A phenylalanine on one of the target's helices sits amid the binding site, with binder phenylalanines gathered around it. The target is a putative transcriptional regulator from Owenweeksia hongkongensis, and the binder is an 87-residue minibinder. All structures and binding changes here come from computational modelling, not from measurement.

Target sequence: MVRTGKIKALREQNEMTQEVLADFLNVSQPTYARMESGRQKLRVEQLFLLAHVFRVKPIELIDLSNVL

Starting binder: SEEEEEEEGELTEEQRKILNKIFDKAIKKAERMLKKVKSKRLRKQIKIMIKIFRKIKKGRPVPIDDEETVIIVYIFSLIMDVDEEEQ

Predicted starting complex, target first:
């Protein structure tokens, strides 16, 4: 499962707005807000792009406890 | 003309360049790892990751479920960590 709370924390730690990340992902800000709250699923490529912009490994954005 | 814009469907040119670099590196390392890995299950998961990354590089989203996403990201982490030890 994607750790949407971690994504929010990283965005806040980097002092980025939802609008900046929405632009980076080429989606609307309301769409990004839904993704960050877990109401809309991130695609694999979007996950890798977020990991890239936050300079973390993609594995840090997923929760392995419920799947593996 | 048709109004067919998907707000969340298309990667930008810069996003594709970023993803291509990440995925190309991962694919090369994955192919080297396939020469060493004996587990048929792990080999199958690595091959699935390669296939998905190649589809994404073509700029098209690939519909996969959350469990597959987790597995692909996990395999990616393994490949990027293990291959560095071989150097």
């Amino acid at each position: 499962m994607v750790r949407t709370g971690k994504i929010k924390a990283l965005r806040e730690q980097n002092e980025m707005t939802q609008e900046v990340l929405a632009d980076f992902l080429n989606v609307s800000q309301p769409t990004y807000a839904r993704m960050e709250s877990g109401r809309q699923k991130l695609r694999v490529e979007q996950l890798f792009l977020l990991a890239h912009v936050f300079r973390v490994k993609p594995i840090e954005l997923i929760d392995l406890s419920n799947v593996l | 003309s048709e109004e067919e814009e998907e707000e969340e469907g298309e990667l930008t040119e810069e996003q594709r360049k970023i993803l291509n670099k990440i995925f190309d590196k991962a694919i090369k390392k994955a192919e080297r790892m396939l020469k060493k890995v004996k587990s048929k299950r792990l080999r199958k998961q690595i091959k699935i990751m390669i296939k998905i990354f190649r589809k994404i590089k073509k700029g098209r989203p690939v519909p996969i479920d959350d469990e597959e996403t987790v597995i692909i990201v996990y395999i990616f982490s393994l490949i990027m960590d293990v291959d560095e030890e071989e150097q």

Each variant mutates the incumbent, the best binder so far, and is compared with it.

Q: Binder Ile64, in a loop, rests against target Val44. Is a gain, a loss or no change predicted from I64L?

A: A gain, and this variant becomes the incumbent. Leu64 keeps target Val44, reaches Val2, Arg43 and Leu47, and forms a backbone hydrogen bond with Leu42. Elsewhere, binder Glu8 gains hydrogen bonds to target Ser28 and Thr31, while binder Asp66 loses its salt bridge to target Lys41. Leucine branches farther from the backbone than isoleucine, which may let the loop settle more snugly.

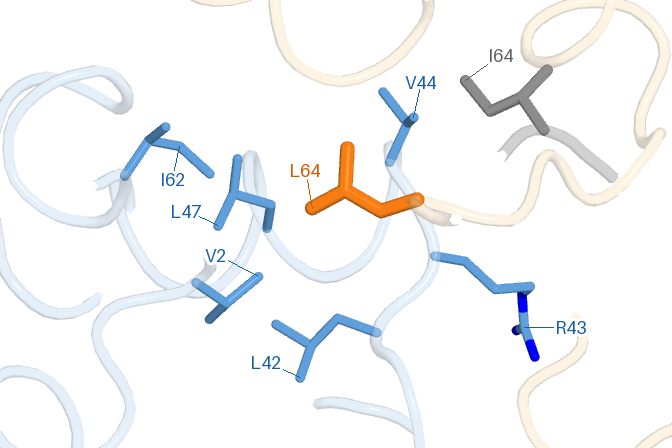
I64L, with the old side chain in gray overlaid on the new pose, the new one in orange, and target residues including Leu42, Val44 and Leu47 in blue. Only one of the repeated predictions is pictured each time, with dashes for its possible hydrogen bonds; the text counts only contacts that most of the models share.

Q: Binder loop residue Glu8 contacts target Val27 and hydrogen-bonds to Ser28 and Thr31. Binder Phe76, in helix 3, lies against target Phe48 and Pro58. What's the binding verdict on E8A+F76M?

A: Unfavorable: much weaker predicted binding. Ala8 only grazes target Arg43, neighboring binder Gly9 loses its backbone hydrogen bonds to the target, and Met76 keeps Phe48 but not Pro58. Losing the polar network, the aromatic ring or both could be responsible.

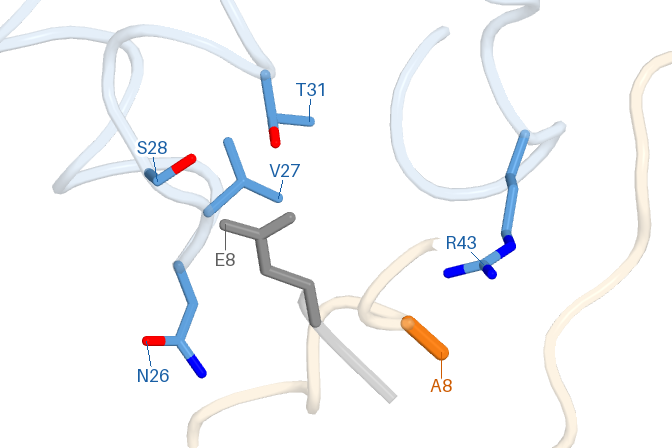
E8A, shown with target Asn26, Val27, Ser28, Thr31 and Arg43.

Q: Ile52, in binder helix 2, leans on target Val44. What is the expected binding outcome of I52A?

A: Probably diminished binding. Ala52 makes no lasting contact with the target. A methyl group is likely too short to cover Val44, and may also give less support to the surrounding binder side chains.

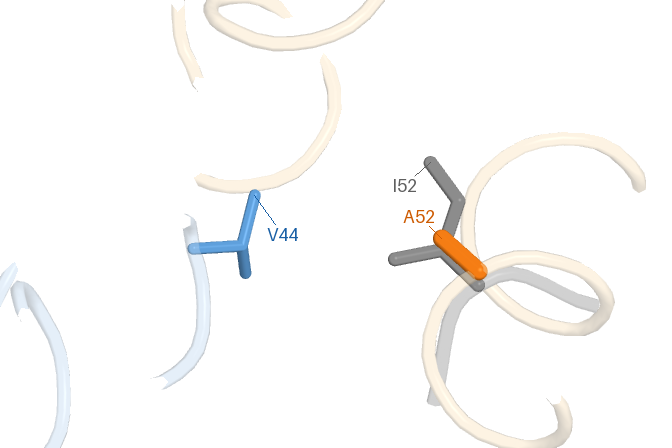
I52A beside target Val44.

Q: Val73, in binder helix 3, nestles among target Leu47, Pro58, Ile59 and Ile62. Tighter or looser binding after V73K?

A: Far looser, by prediction. The variant cannot be placed reliably on the target, so its contacts are unknown. Presumably a long, charged lysine cannot be accommodated in this nonpolar hollow.

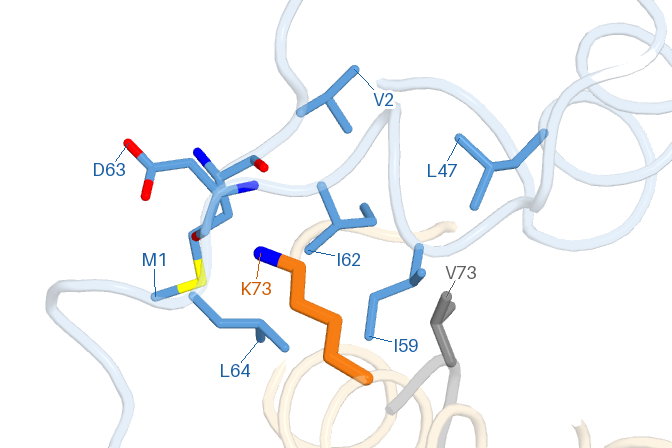
V73K laid onto the incumbent's pose, near target Leu47, Ile59 and Ile62.

Q: In the binder's opening loop, Glu7 has no stable target contact, while Glu8 engages target Val27, Ser28 and Thr31. Gain, loss or no change from E7G+E8G?

A: Essentially no predicted change, so the incumbent stays. Gly7 brushes target Arg43, and Gly8 skims Val27, Gln40 and Gln46. The Glu8 hydrogen bonds seem dispensable here. That casts suspicion on F76M in the earlier pair, although no variant isolates it.

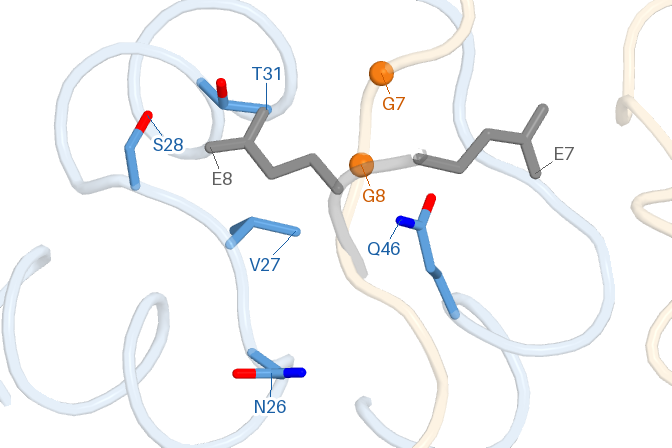
E7G+E8G, with target Asn26, Val27, Ser28, Thr31 and Gln46.

Q: Thr69, in binder helix 3, only just reaches target Val44. What's the binding verdict on T69V?

A: Indifferent: no real change is predicted. Val69 meets Val44 just as lightly. Swapping a hydroxyl for a methyl adds hydrophobicity without adding reach, so it probably buries little extra surface.

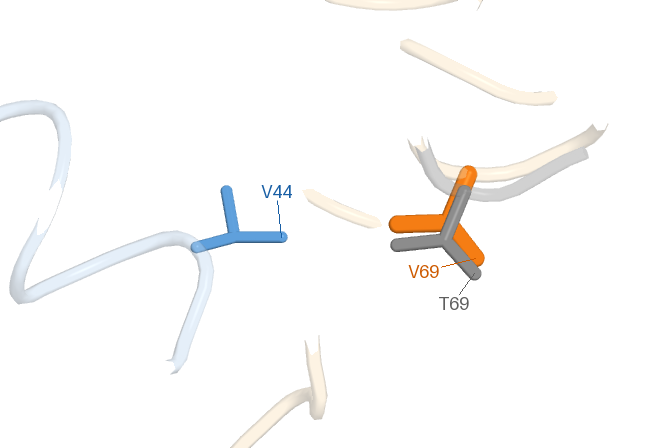
T69V next to target Val44.

Q: Glu67, in binder helix 3, lies against target Val67. What is the expected binding outcome of E67K?

A: Probably unchanged binding. Lys67 meets the same valine, with some contacts reshuffled elsewhere. Both side chains have a hydrocarbon stem that can rest on valine, which may be why the charge matters little.

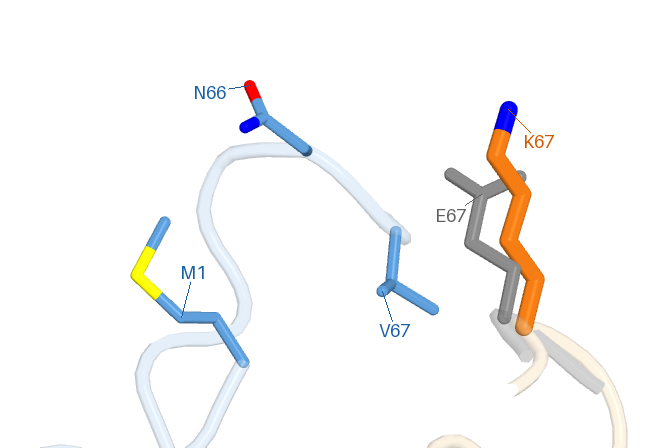
E67K, with target Met1, Asn66 and Val67.

Q: In the binder's loops, Leu11 brushes target Glu45 and Leu49, while Leu64 contacts target Val2, Arg43, Val44 and Leu47 and bonds to the Leu42 backbone. Tighter or looser binding after L11F+L64A?

A: Looser, as modelled. Phe11 settles against Glu45, but Ala64 retains only a faint touch on Val44 and loses the backbone bond. Binder Glu8 also lets go of target Val27 and Ser28. Given the result for I64L, shortening residue 64 is the likelier cause, though Phe11 may contribute.

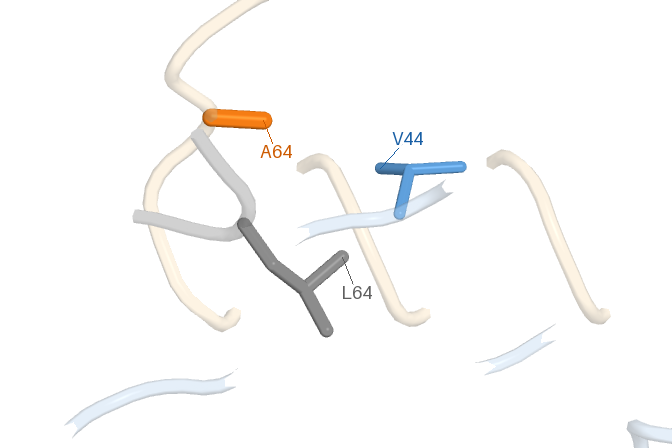
L64A near target Val44, with the old binder overlaid on the new pose.

Q: In binder helix 3, Ser77 touches target Ile59, and Asp81 forms a salt bridge with target Lys57. Gain, loss or no change from S77L+D81T?

A: A large predicted loss. Leu77 still meets Ile59, but Thr81 has no steady partner. Neutral threonine cannot replace the charge pair, and leucine may be too bulky for the serine's place. This variant cannot separate those explanations.

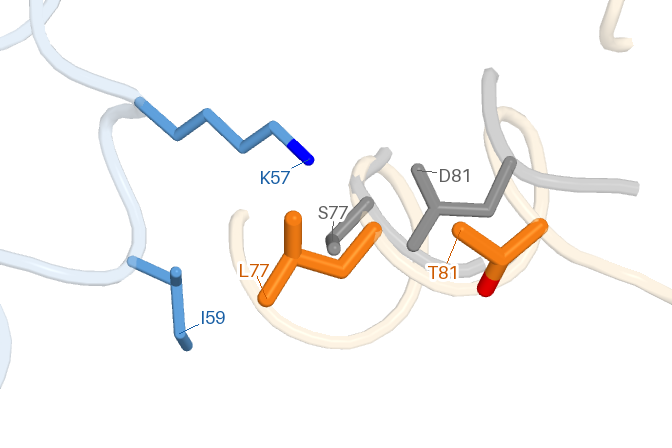
S77L+D81T opposite target Lys57 and Ile59.

Q: Gln45, in binder helix 2, makes no persistent target contact. What's the binding verdict on Q45N?

A: Indifferent: computed binding hardly moves. Asn45 also stays clear of the target, so shortening this amide side chain probably asks little of the interface.

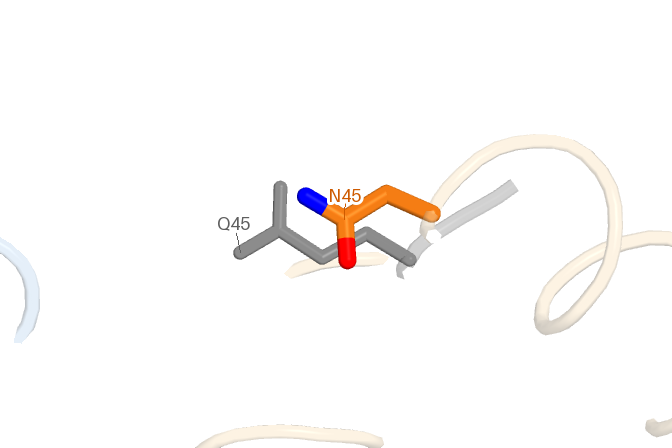
Q45N, with no target residue near enough to show.

Q: Binder loop residue Glu7 has no regular target partner, and Ile18, in binder helix 1, rests on target His52. What is the expected binding outcome of E7G+I18Y?

A: Probably improved binding, and both mutations join I64L in the new incumbent. Tyr18 lies against His52 and also hydrogen-bonds to it. Gly7 grazes target Asn26, while binder Thr12 loses its contact there. Tyrosine's ring and hydroxyl both suit histidine, a plausible source of the gain, but neither mutation is tested alone.

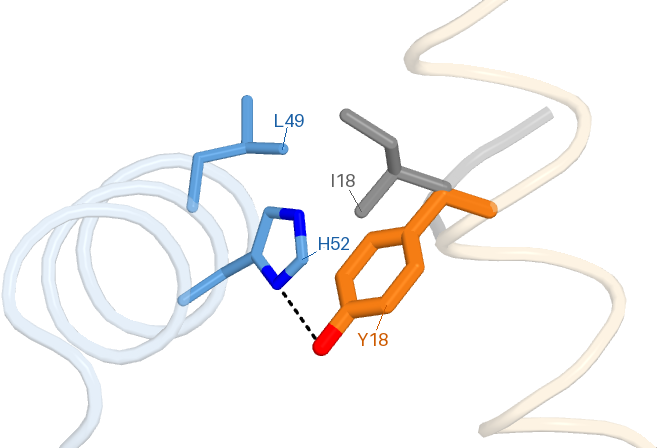
I18Y, with target Leu49 and His52.

Q: In the binder's opening loop, Glu5 holds no target contact, and Leu11 lightly meets target Glu45 and Leu49. Tighter or looser binding after E5R+L11D?

A: Looser, the prediction says. Neither new residue engages the target steadily, and binder Glu8 loses target Val27 and Ser28. Aspartate may be unwelcome near acidic Glu45, or Leu11 may help position the loop. An effect of Arg5 cannot be excluded.

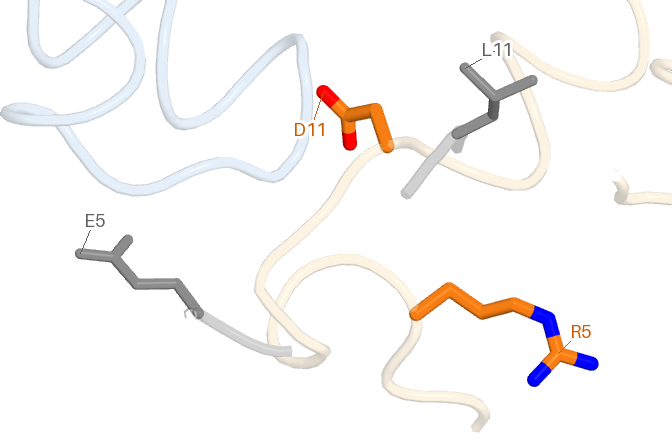
E5R+L11D, with the old binder overlaid on the new pose and no target residue close enough to draw.

Q: In the loop before binder helix 3, Pro61 contacts target Arg43, and Asp66 grazes target Met1. Gain, loss or no change from P61I+D66E?

A: No appreciable change is predicted, and neither mutation is kept. Ile61 retains Arg43, while Glu66 contacts target Met1 and Val2 and hydrogen-bonds to the Val2 backbone. Target Val44 gains binder Thr69 but loses binder Ile52 and Ile56, so the gains and losses may cancel.

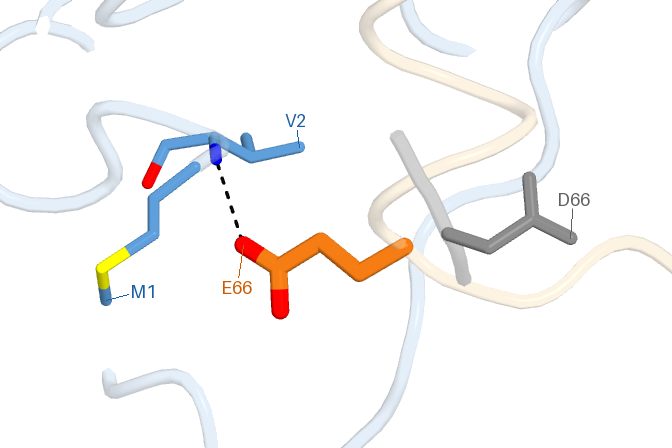
D66E beside target Met1 and Val2.

Q: Binder loop residue Glu5 has no settled contact with the target. What's the binding verdict on E5Q?

A: Indifferent: no real change in modelled binding. Gln5 finds no partner either, suggesting that the negative charge here is not needed.

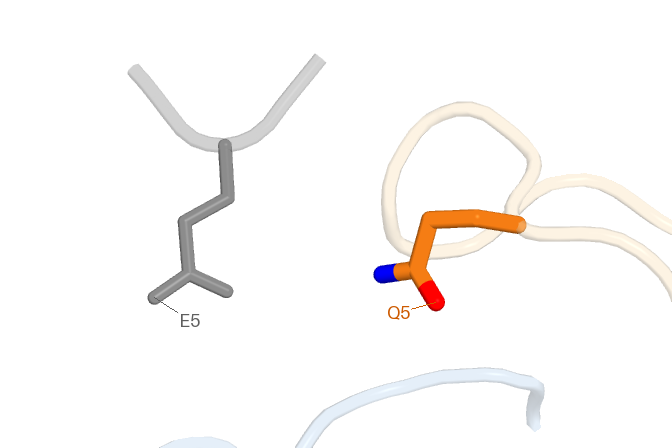
E5Q, with the old binder overlaid on the new pose and no target residue within drawing range.

Q: Glu6, in the same binder loop, also lacks a consistent target contact. What is the expected binding outcome of E6L?

A: Probably unchanged binding. Leu6 merely skims target Asn26, apparently finding no nonpolar pocket. Binder Glu8 loses a hydrogen bond to target Ser28 and its packing against Thr31, again at little evident cost.

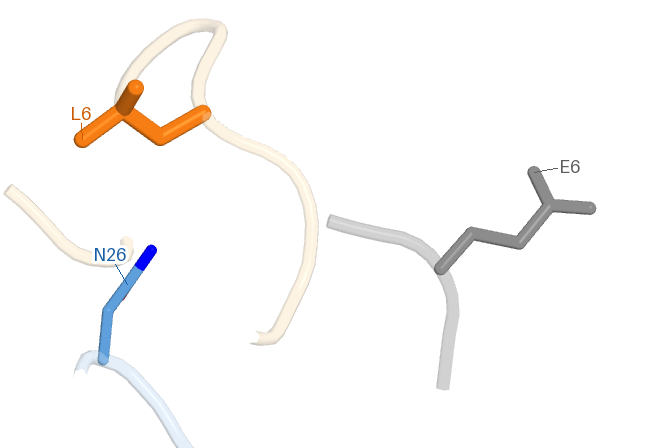
E6L near target Asn26, with the old binder overlaid on the new pose.

Q: Ile79, in binder helix 3, makes no sustained contact with the target. Tighter or looser binding after I79L?

A: Neither, really, according to the prediction. Leu79 remains off the interface. The same swap helps at position 64, but here the altered branching seems to have no target surface to fit.

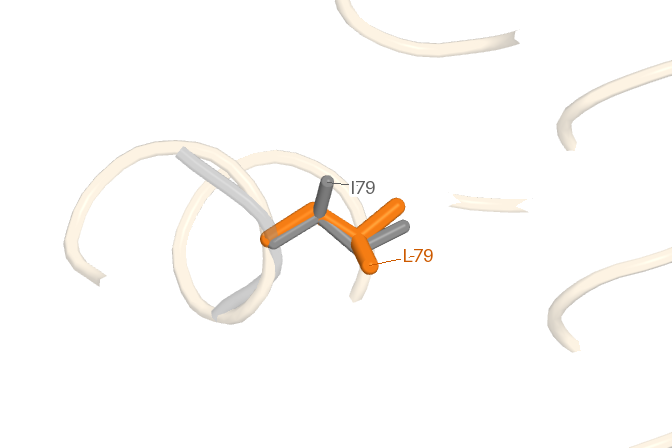
I79L, with no target residue close enough to appear.

Q: Binder loop residue Asp66 lightly touches target Met1. Gain, loss or no change from D66E alone?

A: A predicted loss. Glu66 sits more fully against Met1, but lacks the bond to target Val2 seen alongside P61I, and binder Ile52 loses target Val44. The longer side chain may shift the binder at Val44 in both variants, this time without enough compensation.

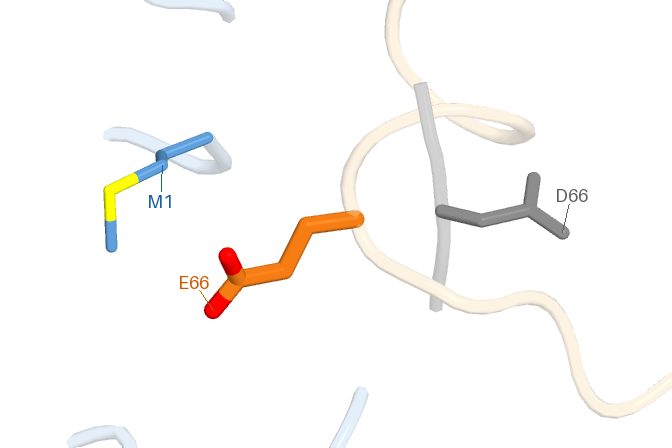
D66E next to target Met1.

The best design overall is the last incumbent, E7G+I18Y+I64L. Its predicted binding is far better than that of the starting binder, and its interface is modelled with confidence.

Final binder: SEEEEEGEGELTEEQRKYLNKIFDKAIKKAERMLKKVKSKRLRKQIKIMIKIFRKIKKGRPVPLDDEETVIIVYIFSLIMDVDEEEQ

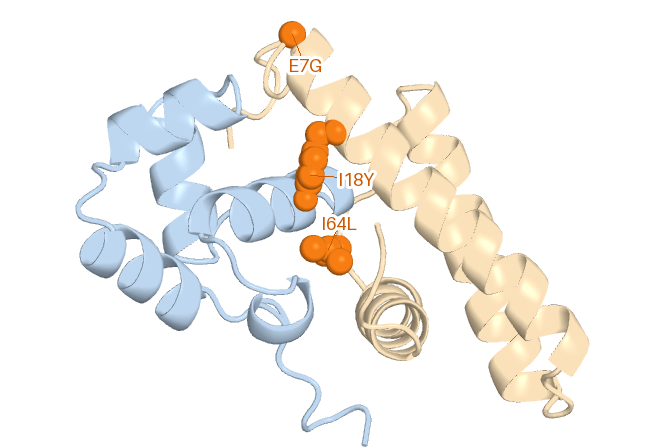
The whole final complex, with the target in pale blue, the binder in pale orange and the E7G+I18Y+I64L positions as orange spheres.

The predictions favor a binder that covers this target's nonpolar surface with closely fitted side chains. Binder position 73 suits a compact hydrophobic residue such as valine, set among target Leu47, Pro58, Ile59 and Ile62. Position 64 prefers leucine, which reaches target Val44 and Leu47 while its backbone pairs with Leu42. Position 52 does better with isoleucine than alanine against target Val44. Binder Phe23, Phe53 and Phe76 surround target Phe48, although only Phe76 is varied, and only in a pair.

Around that core, the favored design has tyrosine at binder position 18 facing target His52, a small serine at 77 beside target Ile59, and aspartate at 81 opposite target Lys57. These preferences rest on paired mutations and are less certain. Binder positions 5 to 8, 45, 67, 69 and 79 each tolerate at least one substitution.

The predictions argue against putting lysine in the hollow at position 73, trimming the hydrophobic side chains around target Val44, or lengthening binder Asp66 on its own. They also suggest caution with binder Leu11, since both variants that replace it fare worse. A new contact is worth judging together with whatever it displaces.